# Editing a minibinder against a surface polysaccharide biosynthesis protein

The surface covered by this binder has two parts: a stretch of β-sheet with an accessible strand edge, and a neighbouring helical segment. Each displays a phenylalanine among charged and polar side chains. They belong to an M949_RS01915 family surface polysaccharide biosynthesis protein from Enterobacteriaceae.

The target sequence, possibly a single domain: MDQLKSVTVVKCKLIIAFTFILSQSIFASSEAFQKVWNDSSVKHILIIDKKLNVKKGDVSLLVKQITGNSNDWTLKDFVRNCDEDIKLDIITDSIEVDKILSDGVGTVLFANKIGCVGGIDPVTVKYFAFKNGVKYSLRGEEHIIVGSDSFGGEKAPGPDFNLKNDKTLLKYMMGKWDSIATTKVN

The starting minibinder, 93 residues long: MAKPGEWTPESVRRAYEIVYGRPITEAELERAMAAYRKLRDEYGAVDKVTPEMLAYLERMRAAGASQEELEKALEGMDPDTLAAIVAEFRRMQ

Backbone model:
């Protein structure tokens, strides 16, 4: 599809007007969530924003932290070109903030599910921590329970390099994993 | 502790030499860096290289780790973005 170029100009400052002429409308929807937390009287805002682009079969998830006017960190994830069921969701019960661990350091924890699967097939669970601007992650497969049956998640989840090197955080996140990564289906 | 830098061309060149035992060409490096930058921009918060990460790879190689084990260790340093670099490295073999 060609890009509309309008036009020729006498010499003037009309460059901003050009962008307004691009009349493409992108249909999208979004869900947003905020959580305020304090670390030694410094206020932080955790923002989670999910956007669905129905035309493209795309979903993106953005998680970021703001302190004052500064962006402390931003994490994104996405599913693209999915021709099955898109799964990209924050696991709400996984969200924890503030001085959760014995080291007394303000920490943000959350997990998401991500996949392009049919039905109730297990997807990937990514469990993150942010502490002192450093990203830590634990990744594994969802564990599905349907009545007395279960499947998925047979292997232990895998920590990244940063998490392997923080034994206290690793122990905490491993201890939370079963709760976070298990989905009961009625 | 000092904030580590992003995976720069220099750090990627060093990681390649550790994993494959040979220097990367400039053309190969440019391809790997293009793939990394694309995913870095999409994922946002990426893990940054530290001297400890490269030292860990060197210790694994010295202990006799296979090429596949070294590749997986490198991916594990930032599983979302360095997978693209390792994929390019594999295609260069």
């Amino acid at each position: 599809m060609d890009q509309l170029k309008s036009v020729t100009v006498v010499k003037c400052k009309l460059i901003i007007a050009f962008t307004f002429i691009l009349s493409q409308s992108i249909f999208a929807s979004s869900e947003a969530f905020q959580k305020v937390w304090n670390d030694s009287s410094v206020k932080h805002i955790l923002i989670i924003d999910k956007k669905l682009n129905v035309k493209k079969g795309d979903v993106s998830l953005l998680v970021k932290q703001i302190t004052g006017n500064s962006n402390d960190w931003t994490l994104k994830d996405f599913v693209r070109n999915c021709d099955e069921d898109i799964k990209l969701d924050i696991i709400t019960d996984s969200i924890e903030v503030d001085k959760i661990l014995s080291d007394g350091v303000g920490t943000v924890l959350f997990a998401n599910k991500i996949g392009c699967v049919g039905g109730i097939d297990p997807v990937t669970v990514k469990y993150f921590a942010f502490k002192n601007g450093v990203k830590y992650s634990l990744r594994g497969e969802e564990h599905i329970i349907v009545g007395s049956d279960s499947f998925g998640g047979e292997k232990a989840p895998g920590p990244d390099f940063n998490l392997k090197n923080d034994k206290t955080l690793l122990k905490y996140m491993m201890g939370k994993w079963d709760s976070i990564a298990t989905t009961k289906v009625n | 502790m000092a904030k580590p830098g992003e995976w720069t061309p220099e750090s990627v060149r060093r990681a390649y030499e550790i994993v494959y035992g040979r220097p990367i060409t400039e053309a190969e490096l440019e391809r790997a860096m293009a793939a990394y930058r694309k995913l870095r921009d999409e994922y946002g918060a990426v893990d940054k290289v530290t001297p400890e990460m490269l030292a860990y790879l060197e210790r694994m190689r010295a202990a006799g780790a296979s090429q596949e084990e070294l590749e997986k260790a490198l991916e594990g340093m930032d599983p979302d973005t360095l997978a693209a670099i390792v994929a390019e490295f594999r295609r260069m073999q």

Every structure and outcome here came from computational prediction, and nothing was measured in a binding experiment.

At the start, binder residues 41 to 45 lay along the target strand containing Thr74, Lys76 and Phe78. The binder's third and fourth helices gathered around target Phe161, and an acidic binder loop faced the target's Lys126, Lys135 and Arg139. Each variant was made from the best design so far, called the working design. Edited residues always belong to the binder.

## 1. Position 78

The first variant had glutamine in place of Asp78, a loop residue that formed a salt bridge with target Lys135. It was predicted to bind more weakly and was dropped. Glutamine found no lasting partner, while binder Asp47 left target Asn162 and paired with that lysine. Removing the charge apparently disturbed the surrounding polar network.

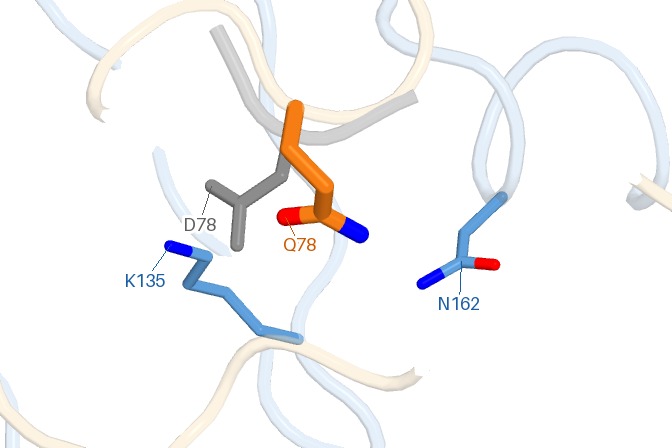
Glutamine (orange) in place of Asp78 (gray), with target Lys135 and Asn162 in blue. Throughout, dashed lines are the polar contacts of just the one model drawn; some don't hold up in repeat predictions, and the text doesn't count them.

## 2. Position 43

Next came glycine in place of Tyr43, a second-helix residue that rested against target Asp77 and Phe78 and shared a backbone hydrogen bond with target Lys76. This variant came out far behind in the prediction and could not be placed reliably on the target. Glycine removed the ring and probably loosened the helix too.

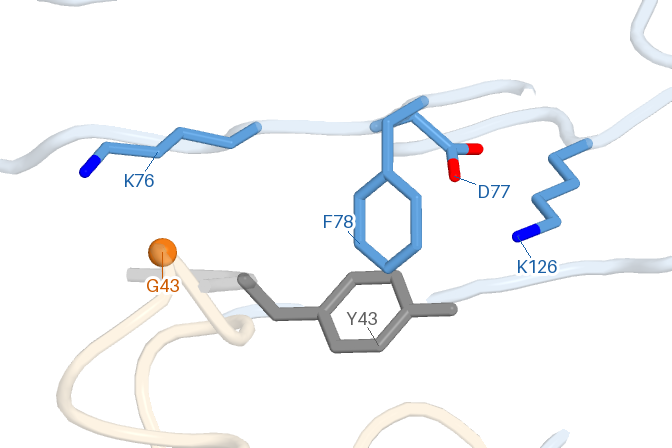
Glycine in place of Tyr43, overlaid on the earlier pose near target Lys76, Asp77 and Phe78.

## 3. Position 47

Leucine went in place of Asp47, a loop residue hydrogen-bonded to target Asn162 and close to the like charge of target Asp160. Predicted binding weakened, and the binder's position became uncertain. Leucine cannot supply a side-chain hydrogen bond, which may have outweighed any relief from repulsion.

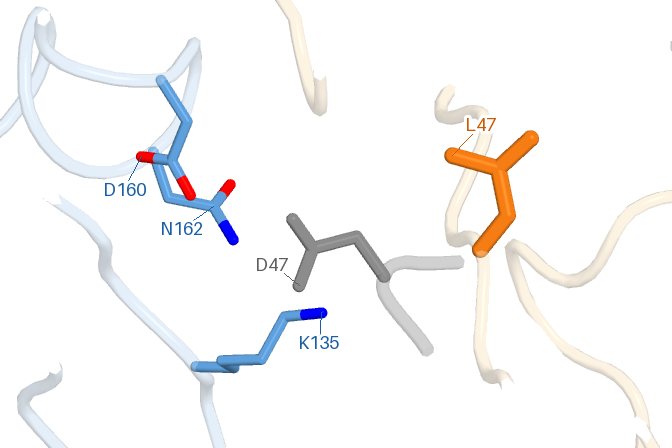
Leucine in place of Asp47, overlaid on the earlier pose near target Lys135, Asp160 and Asn162.

## 4. Positions 45 and 47

This variant had glutamine in place of both Ala45 and Asp47. The alanine, in the same loop, had touched target Leu75 and Phe130 and bonded through its backbone to target Thr74 and Lys135. The pair came out ahead in the prediction and entered the working design.

Gln45 kept only the Thr74 contact but added a hydrogen bond to the backbone of target Gly133. Gln47 held target Asn162 without putting a negative charge beside Asp160. Either change could explain the gain.

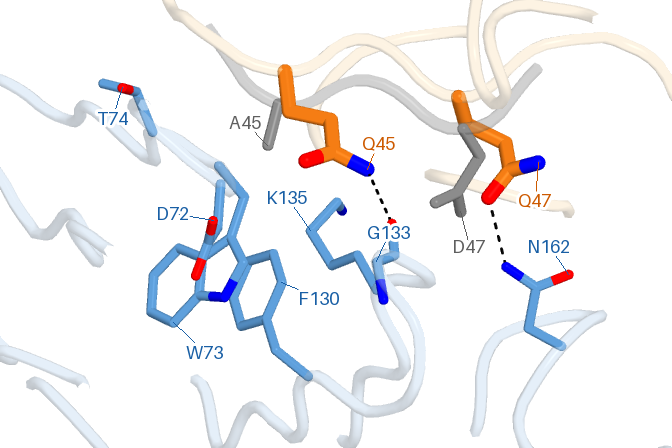
Glutamines in place of Ala45 and Asp47, with target Thr74, Gly133, Lys135 and Asn162.

## 5. Positions 47 and 78

Phenylalanine in place of Gln47 and tyrosine in place of Asp78 replaced the partners of target Asn162 and Lys135, respectively. The variant was predicted to bind far more weakly, and no dependable arrangement emerged. Both rings plausibly suited this polar patch poorly, although their effects could not be separated.

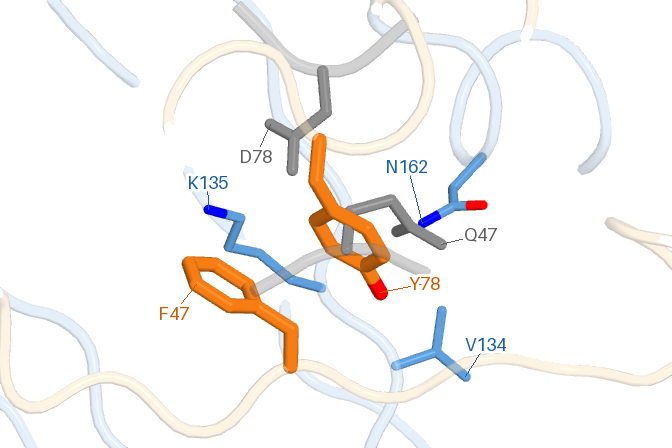
Phenylalanine in place of Gln47 and tyrosine in place of Asp78, with target Val134, Lys135 and Asn162.

## 6. Positions 45, 70 and 80

Here alanine went in place of Gln45, isoleucine in place of Leu70, and glutamate in place of Asp80. Gln45 had reached target Gly133, Leu70 in the fourth helix had no regular partner, and loop residue Asp80 formed salt bridges with target Lys126 and Arg139.

The combination fell far behind in the prediction, without a trustworthy placement. The longer glutamate may have fitted badly between the two positive residues, but that edit was never tried alone.

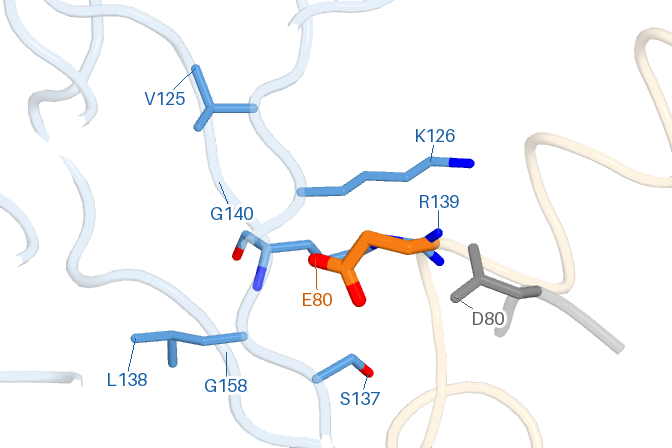
Glutamate in place of Asp80, overlaid on the earlier pose near target Lys126, Ser137 and Arg139.

## 7. Positions 48, 76 and 77

The edits were proline in place of Lys48, glutamate in place of Gly76, and phenylalanine in place of Met77. Loop residue Lys48 had no consistent target contact. In the fourth helix, Gly76 grazed target Asp160, while Met77 leaned on target Phe161 and bonded to its backbone. The variant was predicted to bind more tightly, and all three edits were kept.

Glu76 took over the backbone bond and formed a salt bridge with target Lys164. Binder Phe77 lay against target Phe161. The charge pair and aromatic packing were both plausible contributors, and proline may have stiffened its loop.

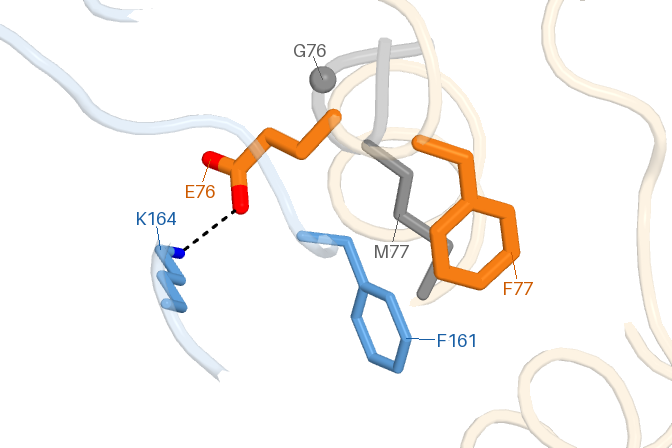
Glutamate in place of Gly76 and phenylalanine in place of Met77, with target Phe161 and Lys164.

## 8. Positions 43, 45 and 47

Histidine in place of Tyr43, alanine in place of Gln45, and proline in place of Gln47 changed the side chains meeting target Phe78, Gly133 and Asn162. This set came out behind in the prediction. Histidine still touched Phe78, while alanine met target Phe130 and proline met target Lys135. That packing seemingly did not repay the loss of the glutamines' side-chain hydrogen bonds.

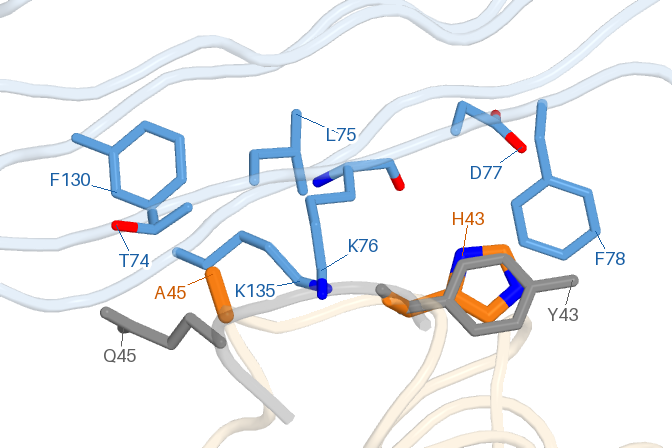
Histidine in place of Tyr43 and alanine in place of Gln45, with target Thr74, Lys76, Phe78 and Phe130.

## 9. Position 82

Methionine went in place of Leu82, a fifth-helix residue with no persistent target contact. Predicted binding tightened, making this the working design. Methionine made no steady contact either, so the interface contacts did not explain the gain.

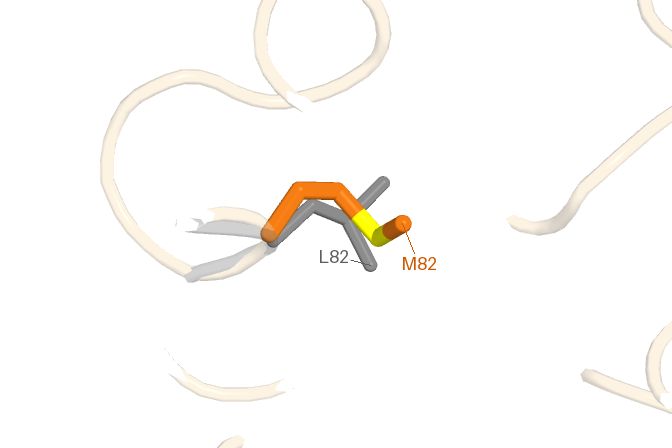
Methionine in place of Leu82, with no target residue near enough to be drawn.

## 10. Positions 43, 52 and 76

This variant combined phenylalanine in place of Tyr43, valine in place of Glu52, and tryptophan in place of Glu76. Tyr43 had rested on target Phe78, third-helix Glu52 touched target Phe161, and Glu76 paired with target Lys164. It finished far behind in the prediction.

Phenylalanine and valine preserved their predecessors' contacts, and tryptophan spread across target Asp160, Phe161 and Lys164. However, the salt bridge vanished and the binder shifted, suggesting that extra bulk was a poor substitute for matched charge.

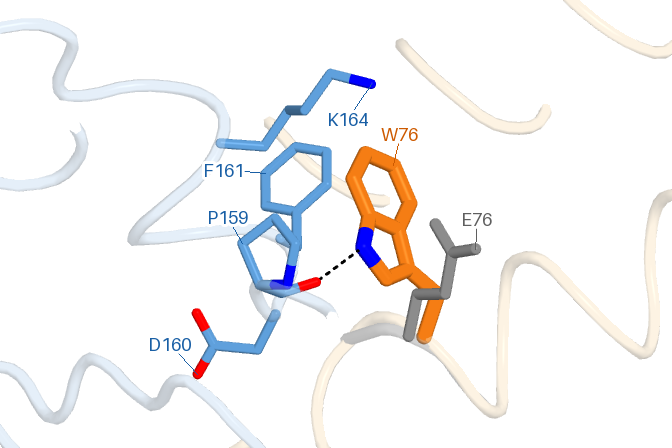
Tryptophan in place of Glu76, with target Pro159, Asp160, Phe161 and Lys164.

## 11. Positions 43 and 76

Arginine in place of Tyr43 and glycine in place of Glu76 again altered the partners of target Phe78 and Lys164. Binding was predicted to be weaker. Arginine kept the packing and gained a salt bridge with target Asp77, but sat near the positive target Lys126. Glycine only brushed the surface, losing the salt bridge and backbone bond. Either drawback might have been responsible.

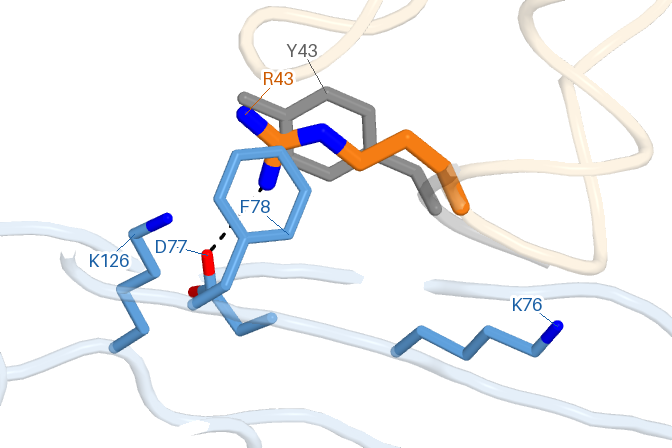
Arginine in place of Tyr43, with target Lys76, Asp77, Phe78 and Lys126.

## 12. Positions 41 and 53

Proline went in place of Asp41, whose backbone bonded to target Lys76, and glutamine in place of Met53, which lay against target Phe161. The result was much weaker predicted binding. Both contacts survived, though binder Asp80 no longer packed against target Lys126. Proline may have strained the second helix, or polar glutamine in the third may have covered the ring less well.

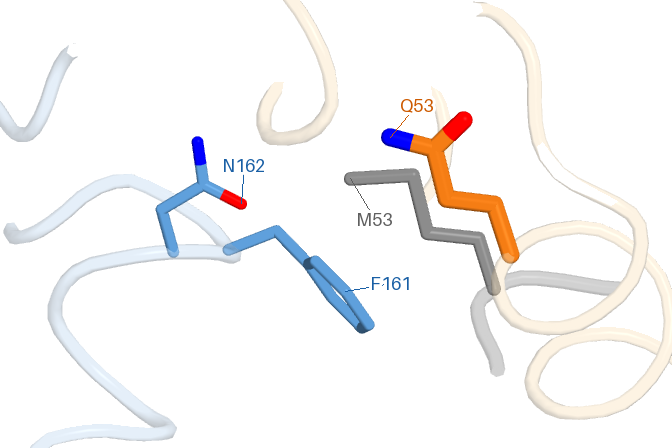
Glutamine in place of Met53, with target Phe161 and Asn162.

## 13. Position 43

The sole edit was tryptophan in place of Tyr43, the neighbour of target Lys76 and Phe78. It came out behind in the prediction. Tryptophan retained both contacts, while binder Asp80 again lost its packing against target Lys126. Being aromatic was evidently not enough, perhaps because the larger ring fitted less neatly.

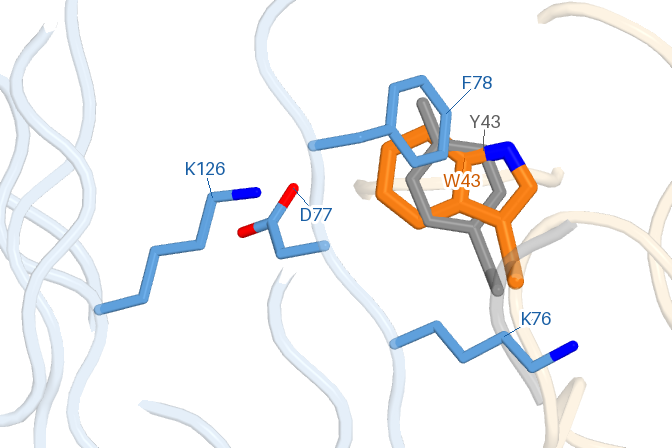
Tryptophan in place of Tyr43, with target Lys76, Asp77, Phe78 and Lys126.

## 14. Positions 52 and 53

Aspartate in place of Glu52 and tryptophan in place of Met53 changed adjacent residues that both touched target Phe161. The variant was predicted to bind far more weakly. Neither newcomer stayed in contact with the target. Aspartate may have been too short to reach, and tryptophan too large to settle beside the ring.

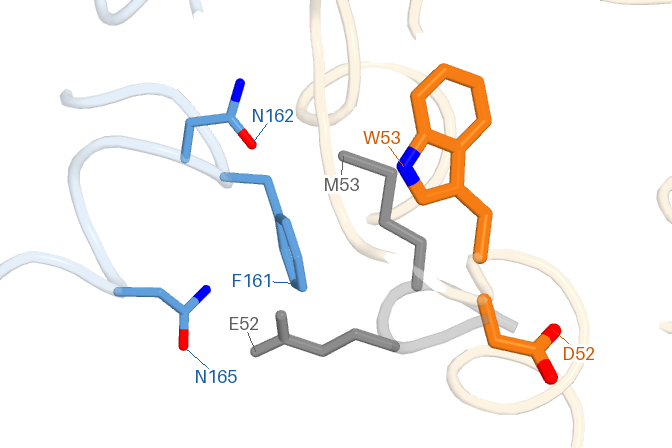
Aspartate in place of Glu52 and tryptophan in place of Met53, with target Phe161, Asn162 and Asn165.

## 15. Positions 42, 43 and 52

Lysine went in place of Glu42, arginine in place of Tyr43, and proline in place of Glu52. The first two positions had covered target Phe78, and the third target Phe161. The prediction put this variant far behind.

Lysine and arginine still met Phe78, and arginine paired with target Asp77, but they approached the like charges of target Arg80 and Lys126, respectively. Proline lost touch with Phe161. Repulsion and a distorted third helix were both possible causes.

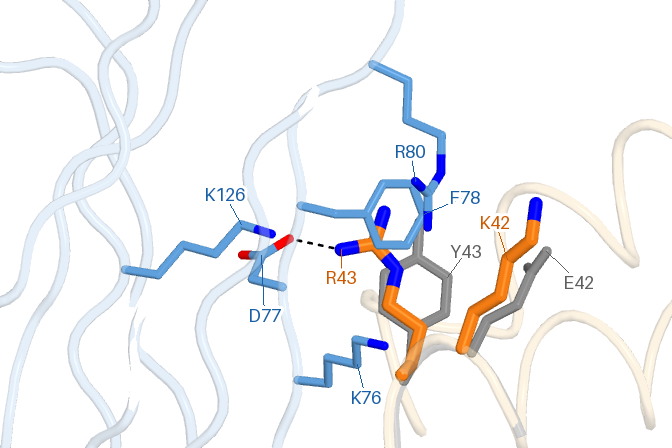
Lysine in place of Glu42 and arginine in place of Tyr43, with target Asp77, Phe78, Arg80 and Lys126.

## 16. Positions 1, 43 and 56

This variant had glutamine in place of Met1, valine in place of Tyr43, and arginine in place of Tyr56. Met1 had no stable target contact, whereas the tyrosines lay on target Phe78 and Phe161. It was predicted to bind more weakly.

Valine kept the backbone bond but missed Phe78. Arginine still touched Phe161 but brought positive charge near target Lys164, and binder Asp80 traded target Lys126 for Lys135. Lost packing and repulsion may both have contributed.

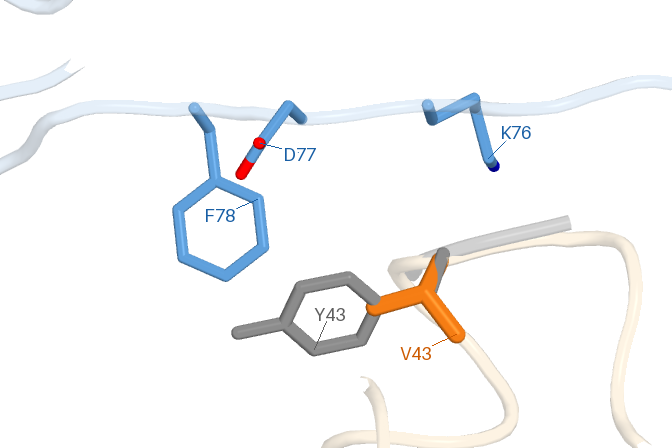
Valine in place of Tyr43, with target Lys76, Asp77 and Phe78.

## 17. Positions 52 and 79

Methionine went in place of Glu52, beside target Phe161, and phenylalanine in place of Pro79, a loop residue resting on target Arg139 and Asp160. The variant came out about level in the prediction and was not adopted. Methionine maintained its contact, and phenylalanine additionally reached target Ser137, Gly158 and Pro159. The contacts did not reveal why wider coverage brought no gain.

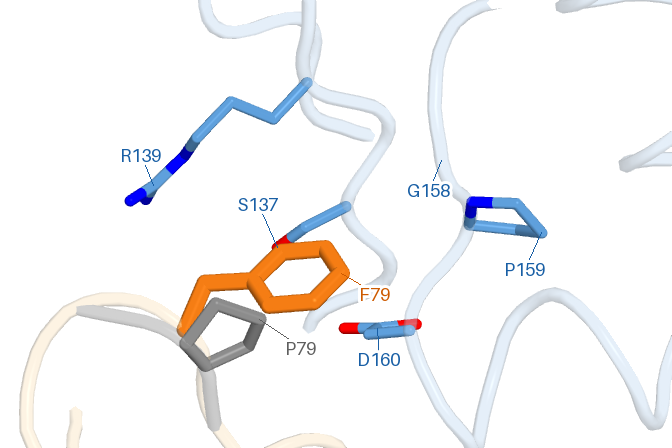
Phenylalanine in place of Pro79, with target Ser137, Arg139, Gly158, Pro159 and Asp160.

## What this target wants from a binder

Variant 9 was the best overall, predicted to bind far more tightly than the start. It carried the new residues Gln45, Gln47, Pro48, Glu76, Phe77 and Met82.

Its sequence: MAKPGEWTPESVRRAYEIVYGRPITEAELERAMAAYRKLRDEYGQVQPVTPEMLAYLERMRAAGASQEELEKALEEFDPDTMAAIVAEFRRMQ

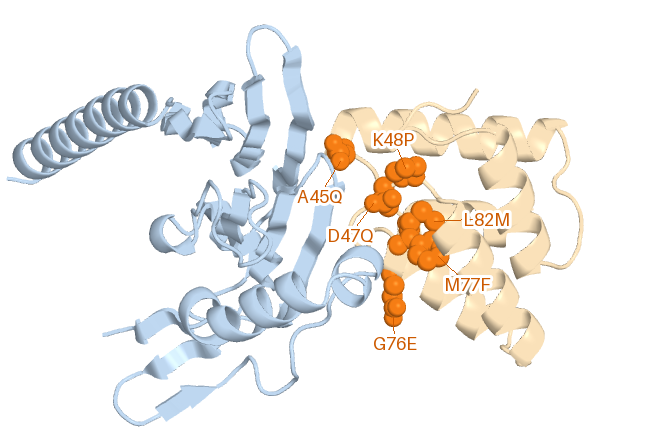
The final complex, with the target pale blue, the binder pale orange and the side chains that differ from the start as orange spheres.

Along the strand, the predictions favored backbone hydrogen bonds to target Thr74 and Lys76, with binder Tyr43 against target Phe78. Every variant replacing that tyrosine fell behind, although only glycine and tryptophan were tried alone. Neutral hydrogen-bonding side chains at binder positions 45 and 47 were favored as a pair, reaching target Gly133 and Asn162.

Around target Phe161, the preferred arrangement was a cradle of binder Glu52, Met53, Tyr56 and Phe77. Beside it, the predictions favored acids facing positive charges: binder Glu76 for target Lys164, binder Asp78 for target Lys135, and binder Asp80 for target Lys126 and Arg139.

The predictions argued against removing those acids, making position 47 hydrophobic, putting proline in the contacting helices, or placing positive charges near the target's lysines and arginines. Much of that evidence came from combined edits, so the individual costs remained uncertain. Larger side chains that simply touched more of the target offered no dependable advantage.